The target is a DUF951 domain-containing protein from a Clostridiales bacterium.

Target sequence: MPLPLSVGEKVKMKKKHPCGGDVFTLQRVGADIRASCDTCGSHIRMPRRDFEKRIKKIEGAEVNSSPDRGKELEKGAD

Starting antibody Fv, with heavy and light chains each numbered sequentially: VH: QVQLVQSGAEVRKPGASVKVSCKASGDTFSDDIISWVRQAPGQGLEWMGSIFPALDSTAYAQKFQGRVTITADESTSTAYMELSSLRSEDTAIYYCAREDDSKDALDSWGKGTLVTVSS VL: DIQMTQSPSTLSASIGDRVTITCRASEGIYNYLAWYQQKPGKAPKLLIYKATSLESGAPSRFSGSGSGTDFTLTISSLQPDDFATYYCQQSYIGPGTFGGGTKLEIK

A model of the two together, with the target as the first chain:
């Protein structure tokens, strides 16, 4: 299932931008993605499918439809 | 359809700054990426930087980092490029151009602003 | 930065000739490649976008091909109006670098 991506959201990518930054702000979300590196402002474009494979984390959302992440943190040591 | 109207030619001495304007008309300004491209006499095209006004997001070519500032004023649909610490090799025509959202290419160009830097 | 190597730098051809101009990227850029035509004293004009798509109003004798690192602009039958300098540009990763240009001279 496609990830829920929206313009203005930030994603942490598995591979760093050449400037050393790994957080990107989405500028366009469609069949392909345009995003800017938060560190240097430089953009990257790629097909959405390839972009999604490279996402490590979506800021403020769960990746790969794993709804139990918050509940896992609350379980404790039992 | 977008028209880009640039400010007039400028003459500067070395060490000064210049600010060129680029007014967009027609379509919505805030959703466009505006890029600045320069061309020295007899030379090729050189990308300088861009702005995406909707997110106030800028990017600069490394060569110009620290000397160029690109801004936008959404209320007047105008982008600006300011180049500081001018040298004689900065003599060039400075173009603004709009990137179409679906083409990922500069499909509308201003007529250019000649900036001459001479002692 | 992605380097765009364009060749030849100058090309002389006769009306009716088939002309090819090449552009090579230093790393894969998918199809994020545009071609521009620039006539003396004028701003550049978009000709081809996304490697193969002809811009509205551009003559059908122009075509683009390639993906990844190797790209070609072809003029199938050269016309007098095609005297110009042609530039490629990658838009995959900023800075959106241009090739060095190809000046096409008509005999």

All structures and outcomes here come from computational prediction, and none has been confirmed by experiment.

## Design 1: light Y32V

With light Y32V, the design ranks far lower than the starting antibody, our initial baseline. This CDR-L1 tyrosine packs against target D32, R45 and M46 and hydrogen-bonds to D32 and the M46 backbone. The valine variant cannot be placed on the target with confidence, perhaps because a short, β-branched side chain cannot reach across that surface.

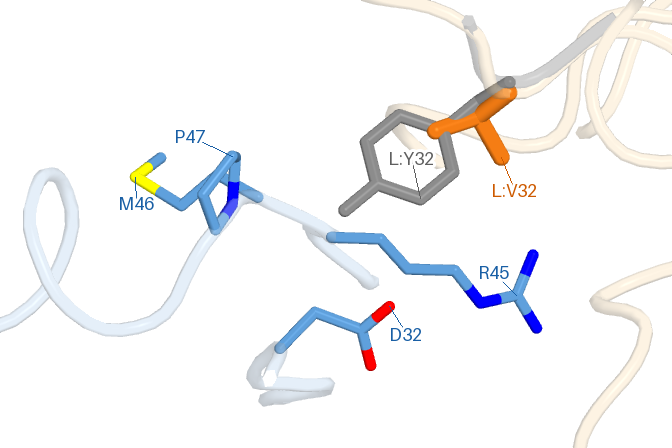
Light Y32V beside target D32, R45, M46 and P47, with the old side chain gray, the new one orange and target residues blue. Each close-up shows one of several predicted models, with close polar atoms joined by dashes; the text counts only contacts that most of the models share.

## Design 2: light Y92F

Light Y92F leaves the ranking essentially unchanged. In CDR-L3, either residue packs on target R45 and makes a backbone-to-backbone hydrogen bond with it. The hydroxyl appears dispensable, and the baseline keeps its tyrosine.

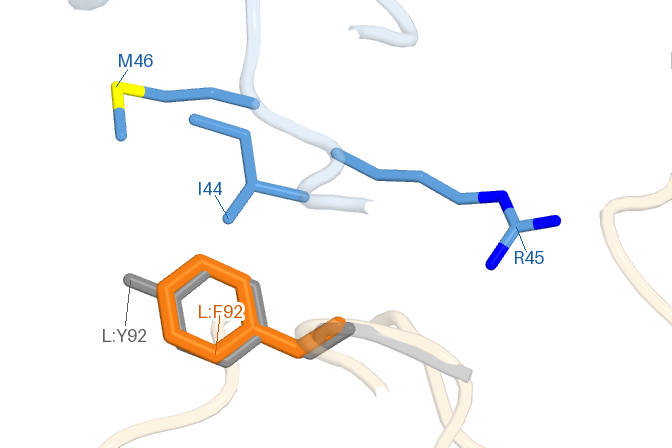
Light Y92F with target I44, R45 and M46.

## Design 3: light I93A

The light I93A design underperforms badly in silico. The CDR-L3 isoleucine rests against target I44, and with alanine no reliable binding pose emerges. A methyl group probably offers too little hydrophobic surface to hold that contact.

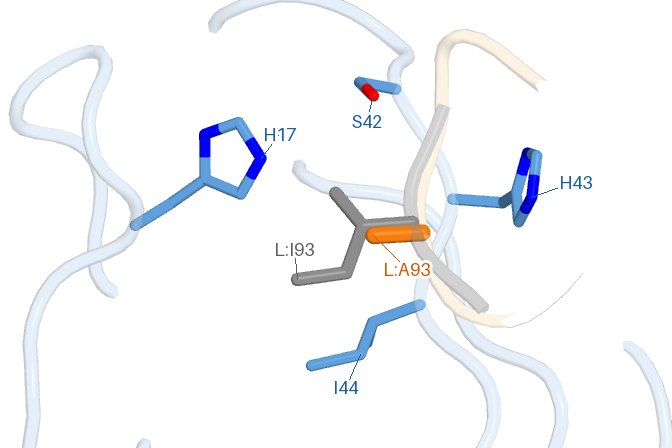
Light I93A laid onto the baseline pose, near target H17, S42, H43 and I44.

## Design 4: heavy F52Y, light Y32L

Combining heavy F52Y with light Y32L gives a design that ranks about level with the baseline, so neither is adopted. In CDR-H2, the new tyrosine packs on target Q27 as the phenylalanine does. Light L32 keeps only the packing on target R45, while light Y92 picks up target I44.

The hydrogen bonds of light Y32 are therefore not indispensable in this background. Leucine's longer reach may succeed where valine falls short, although the heavy-chain substitution could be compensating.

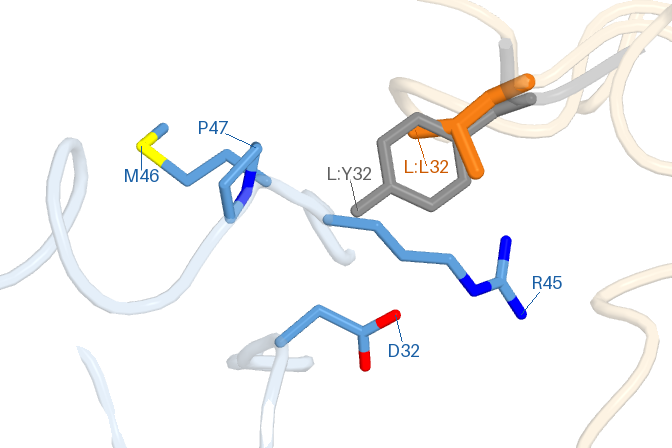
Light Y32L with target D32, R45, M46 and P47.

## Design 5: heavy F52Y, light S91L

Heavy F52Y paired with light S91L ranks higher, and both substitutions enter the baseline. Heavy Y52 still packs on target Q27, and light L91, in CDR-L3, preserves the serine's backbone hydrogen bond to target R45. Light Y32 actually loses its bond to the target M46 backbone. These contacts do not explain the gain, and neither substitution is tested alone.

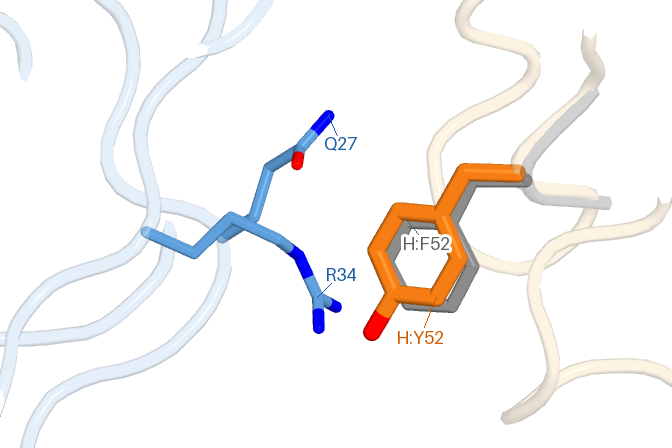
Heavy F52Y near target Q27 and R34, with the old binder laid onto the new pose.

## Design 6: heavy T58D, light Y32V

Heavy T58D together with light Y32V ranks far below the baseline. Heavy T58, in CDR-H2, only grazes target C40 and G41, whereas light Y32 bonds to target D32 and packs on D32, R45 and M46. The variant has no dependable pose. Valine alone had the same effect earlier, so we learn little about the aspartate.

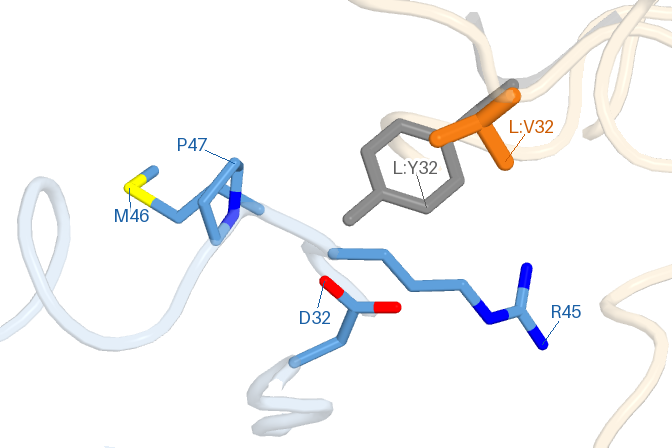
Light Y32V alongside target D32, R45, M46 and P47.

## Design 7: heavy D101Q, light L91T

The design carrying heavy D101Q and light L91T underperforms in silico. Heavy D101, in CDR-H3, forms salt bridges with target R28 and R34; neutral glutamine gives these up and retains only the backbone hydrogen bond to R28. Light T91 keeps the backbone bond to target R45. Lost charge pairing is a plausible cost, but removing the leucine could matter too.

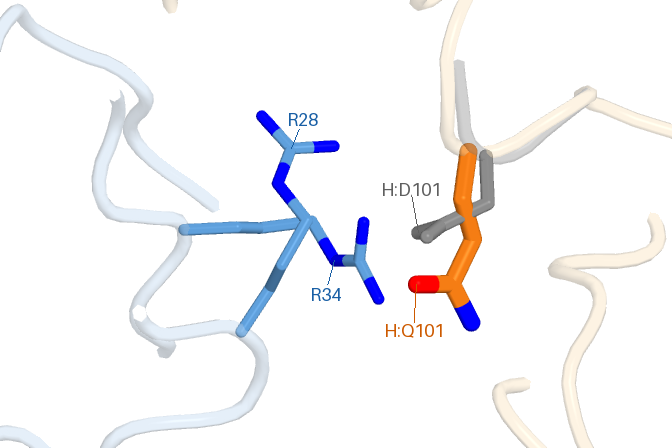
Heavy D101Q with target R28 and R34.

## Design 8: heavy S57T

Heavy S57T makes no real difference to the ranking and is not kept. In this baseline the CDR-H2 serine merely brushes target Q27, S36 and G41, and threonine does the same. Light Y32 gains packing on target P47 without evident benefit. The extra methyl seems to find little to do.

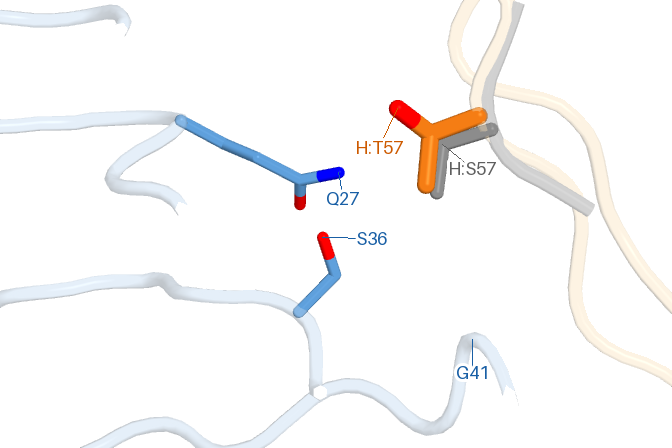
Heavy S57T near target Q27, S36 and G41.

## Design 9: light Y32Q

Substituting light Y32Q produces a design that ranks much lower. Glutamine packs on target R45 but loses the tyrosine's hydrogen bond to target D32 and its packing on D32 and M46. The neighbors shift as well: light Y30 loses its bond to target D50, and light Y92 its packing on R45. New contacts from light E27, Y92 and I93 to target K15, R54 and H17, respectively, do not make up for it.

Leucine also retained only R45 and was tolerated alongside heavy F52Y. I infer that this position needs nonpolar bulk with some reach, which valine and glutamine each lack in different ways.

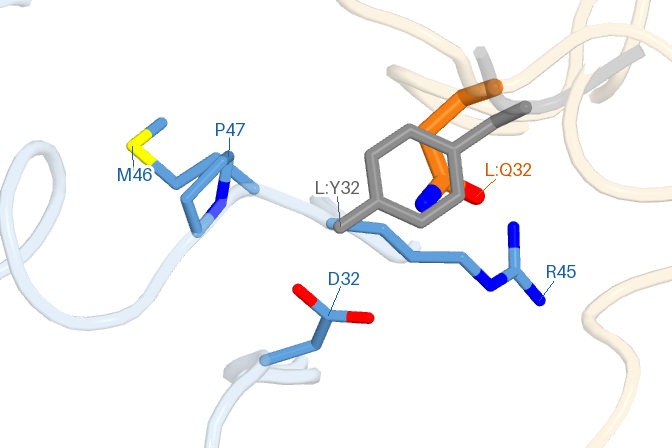
Light Y32Q with target D32, R45, M46 and P47.

## Design 10: heavy T58A, light I93W

With heavy T58A and light I93W, the ranking holds roughly steady and the baseline stays. Heavy A58 is as peripheral to target C40 and G41 as the threonine. Light W93 extends the packing from target I44 to H17 and P18, and light Y32 gains target P47. Taken with the alanine result at light 93, this suggests that the site needs a substantial hydrophobic group and has room for a larger one, with no clear reward for it.

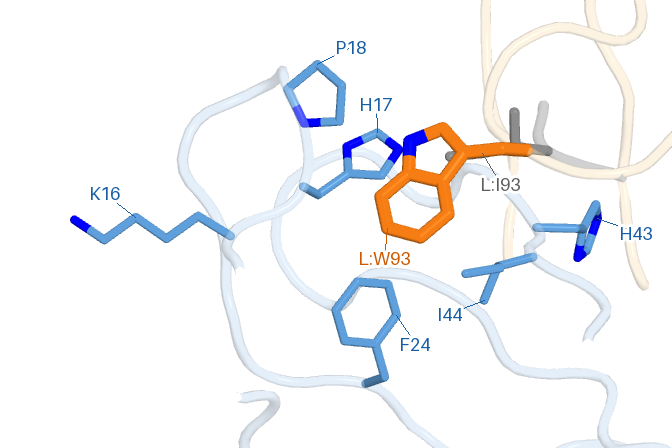
Light I93W among target K16, H17, P18, F24, H43 and I44.

## Design 11: heavy L55A, light Y30T

Making heavy L55A and light Y30T together yields a lower-ranking design. In CDR-H2, the leucine packs on target Q27, which alanine scarcely reaches. In CDR-L1, the tyrosine lies against target M46, P47 and D50 and hydrogen-bonds to D50; threonine only skims P47 and D50.

Light Y32 gains packing on target P47, and light Y92 and G94 gain hydrogen bonds to target R54 and H17, respectively, but apparently not enough to compensate. Both substitutions remove contact surface, so the loss cannot be assigned to either.

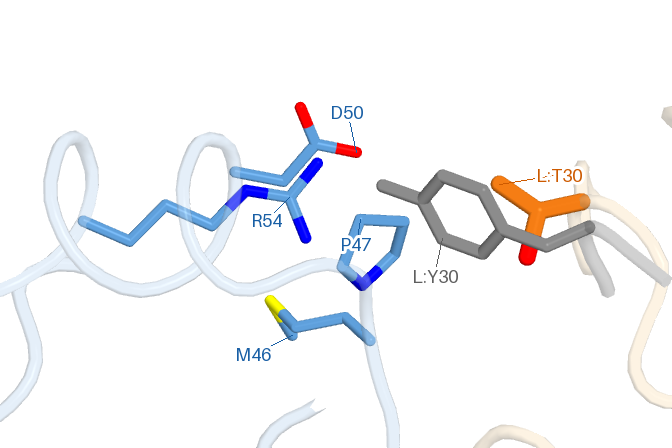
Light Y30T with target M46, P47, D50 and R54.

## Design 12: heavy D101Y

Heavy D101Y performs on a par with the baseline in silico and is not carried forward. The aspartate's salt bridges to target R28 and R34 and its backbone bond to R28 give way to tyrosine packing on R28. Meanwhile heavy E99 pairs with target R34, heavy S50 hydrogen-bonds to target H43, and heavy Y52 to the target Q27 backbone.

A charge at heavy 101 is thus not essential. Ring packing on the arginine and a replacement partner for R34 may cover the loss, and the glutamine design showed neither.

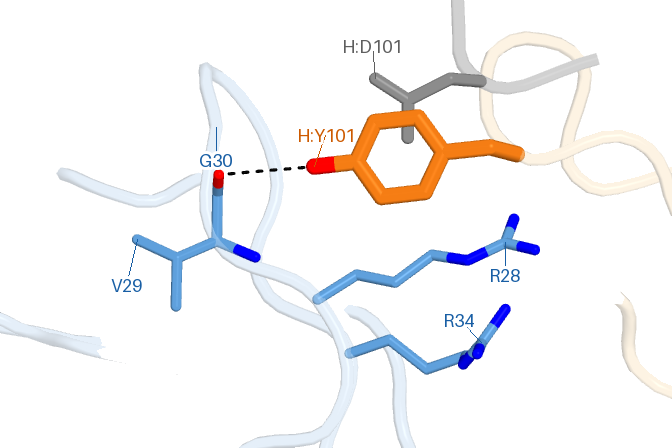
Heavy D101Y with target R28, V29, G30 and R34.

## Design 13: light G96E

Light G96E outperforms the baseline in silico and replaces it. The CDR-L3 glycine has no consistent target contact, while glutamate forms a salt bridge with target R45, an arginine already engaged by heavy E99 and D104 in the starting antibody. Completing this acidic surround probably accounts for the gain.

There are adjustments nearby: light Y32 recovers its bond to the target M46 backbone and packs on P47, light I93 reaches target H17, and light Y92 stops packing on R45.

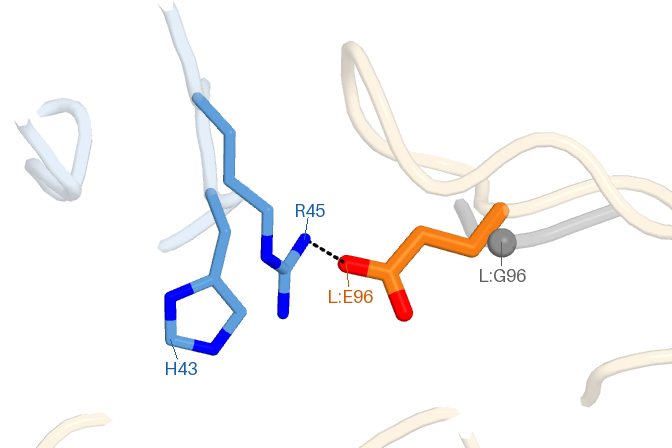
Light G96E with target H43 and R45.

## Design 14: heavy L55F

The heavy L55F design ranks higher and becomes the baseline. Leucine packs only on target Q27, but phenylalanine also covers V7 and T25. Heavy Y52 gains a hydrogen bond to target R34, while light Y32 lets go of target P47. A broad, flat ring seems well suited to lying across this strand surface and the adjoining loop.

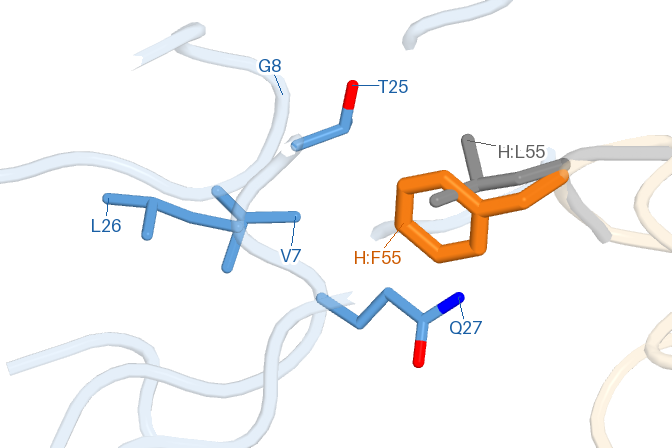
Heavy L55F near target V7, G8, T25, L26 and Q27, with the old binder laid onto the new pose.

## Design 15: light E96R

Light E96R sends the design far lower in the ranking. The glutamate pairs with target R45, and the arginine variant has no trustworthy pose. Placing a bulky positive group beside R45 presumably turns attraction into repulsion. Glycine was tolerated here, so the damage likely goes beyond the missing salt bridge.

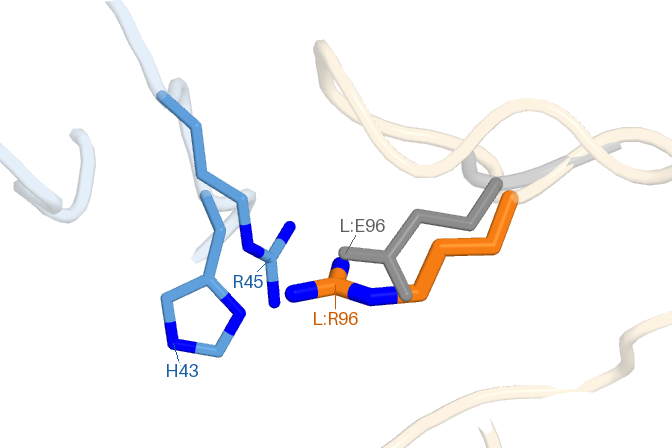
Light E96R laid onto the baseline pose, near target H43 and R45.

## Design 16: light Y92L

Light Y92L underperforms the baseline in silico. Leucine preserves the backbone-to-backbone bond with target R45 but loses the packing that tyrosine now makes on target I44. Heavy Y52 gains contact with target H43 without rescuing the design. Since phenylalanine was neutral in the starting antibody, the aromatic ring looks like the useful feature.

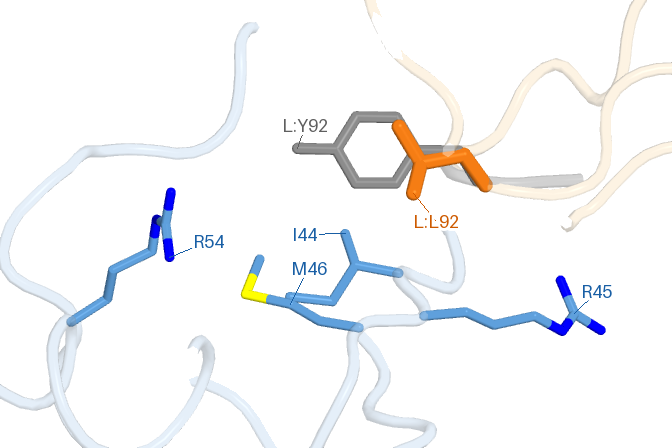
Light Y92L with target I44, R45, M46 and R54.

## Design 17: heavy F55T

With heavy F55T, the design ranks lower. Threonine hardly reaches target Q27 and gives up the ring's packing on V7 and T25. Heavy Y52 also loses its bond to target R34, although heavy A59 gains packing on target S42. This fits the leucine and alanine results, suggesting that heavy 55 benefits from a large nonpolar surface.

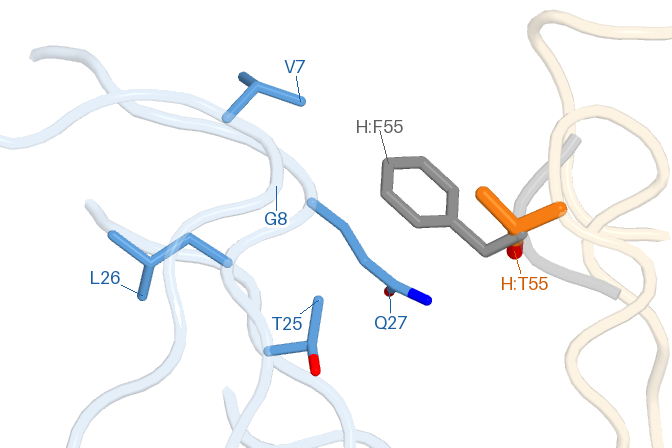
Heavy F55T with target V7, G8, T25, L26 and Q27.

## What the target wants from a binder

The best overall is design 14, which carries heavy F52Y and L55F and light S91L and G96E. It ranks far higher than the starting antibody, and its interface is predicted with confidence.

Final sequence: VH: QVQLVQSGAEVRKPGASVKVSCKASGDTFSDDIISWVRQAPGQGLEWMGSIYPAFDSTAYAQKFQGRVTITADESTSTAYMELSSLRSEDTAIYYCAREDDSKDALDSWGKGTLVTVSS VL: DIQMTQSPSTLSASIGDRVTITCRASEGIYNYLAWYQQKPGKAPKLLIYKATSLESGAPSRFSGSGSGTDFTLTISSLQPDDFATYYCQQLYIGPETFGGGTKLEIK

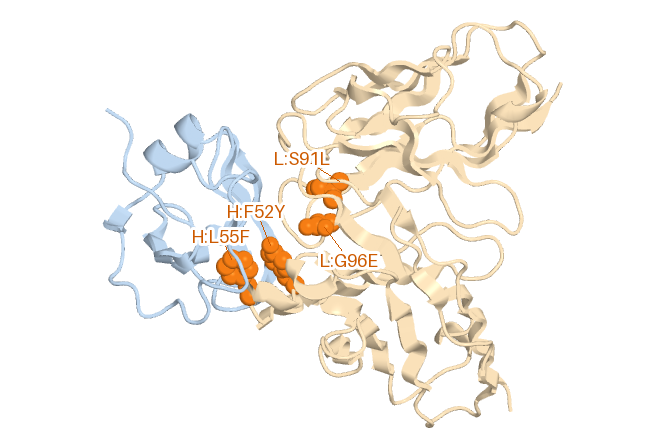
The final complex, with the target pale blue, the binder pale orange and side chains that differ from the start as orange spheres.

The predictions favor acidic side chains around the target's arginines. Target R45 is central, pairing with heavy E99, heavy D104 and light E96, while light L91 and Y92 bond to it through their backbones. Heavy D104 also pairs with target R28, and heavy D101 with R28 and R34, although tyrosine can stand in at heavy 101.

Around this charged center, the predictions favor large packing groups: phenylalanine at heavy 55 over target V7, T25 and Q27, an aromatic ring at light 92, and a sizable hydrophobe at light 93 against target I44. Tyrosine remains the best-supported choice at light 32, against target D32, R45 and M46. Light Y30, light L91 and heavy Y52 are worth retaining, though none is tested in isolation. Modest changes at heavy 57 and 58 appear to offer little.

For predicted binding, avoid a positive charge at light 96, valine or glutamine at light 32, alanine at light 93, leucine at light 92 and small side chains at heavy 55.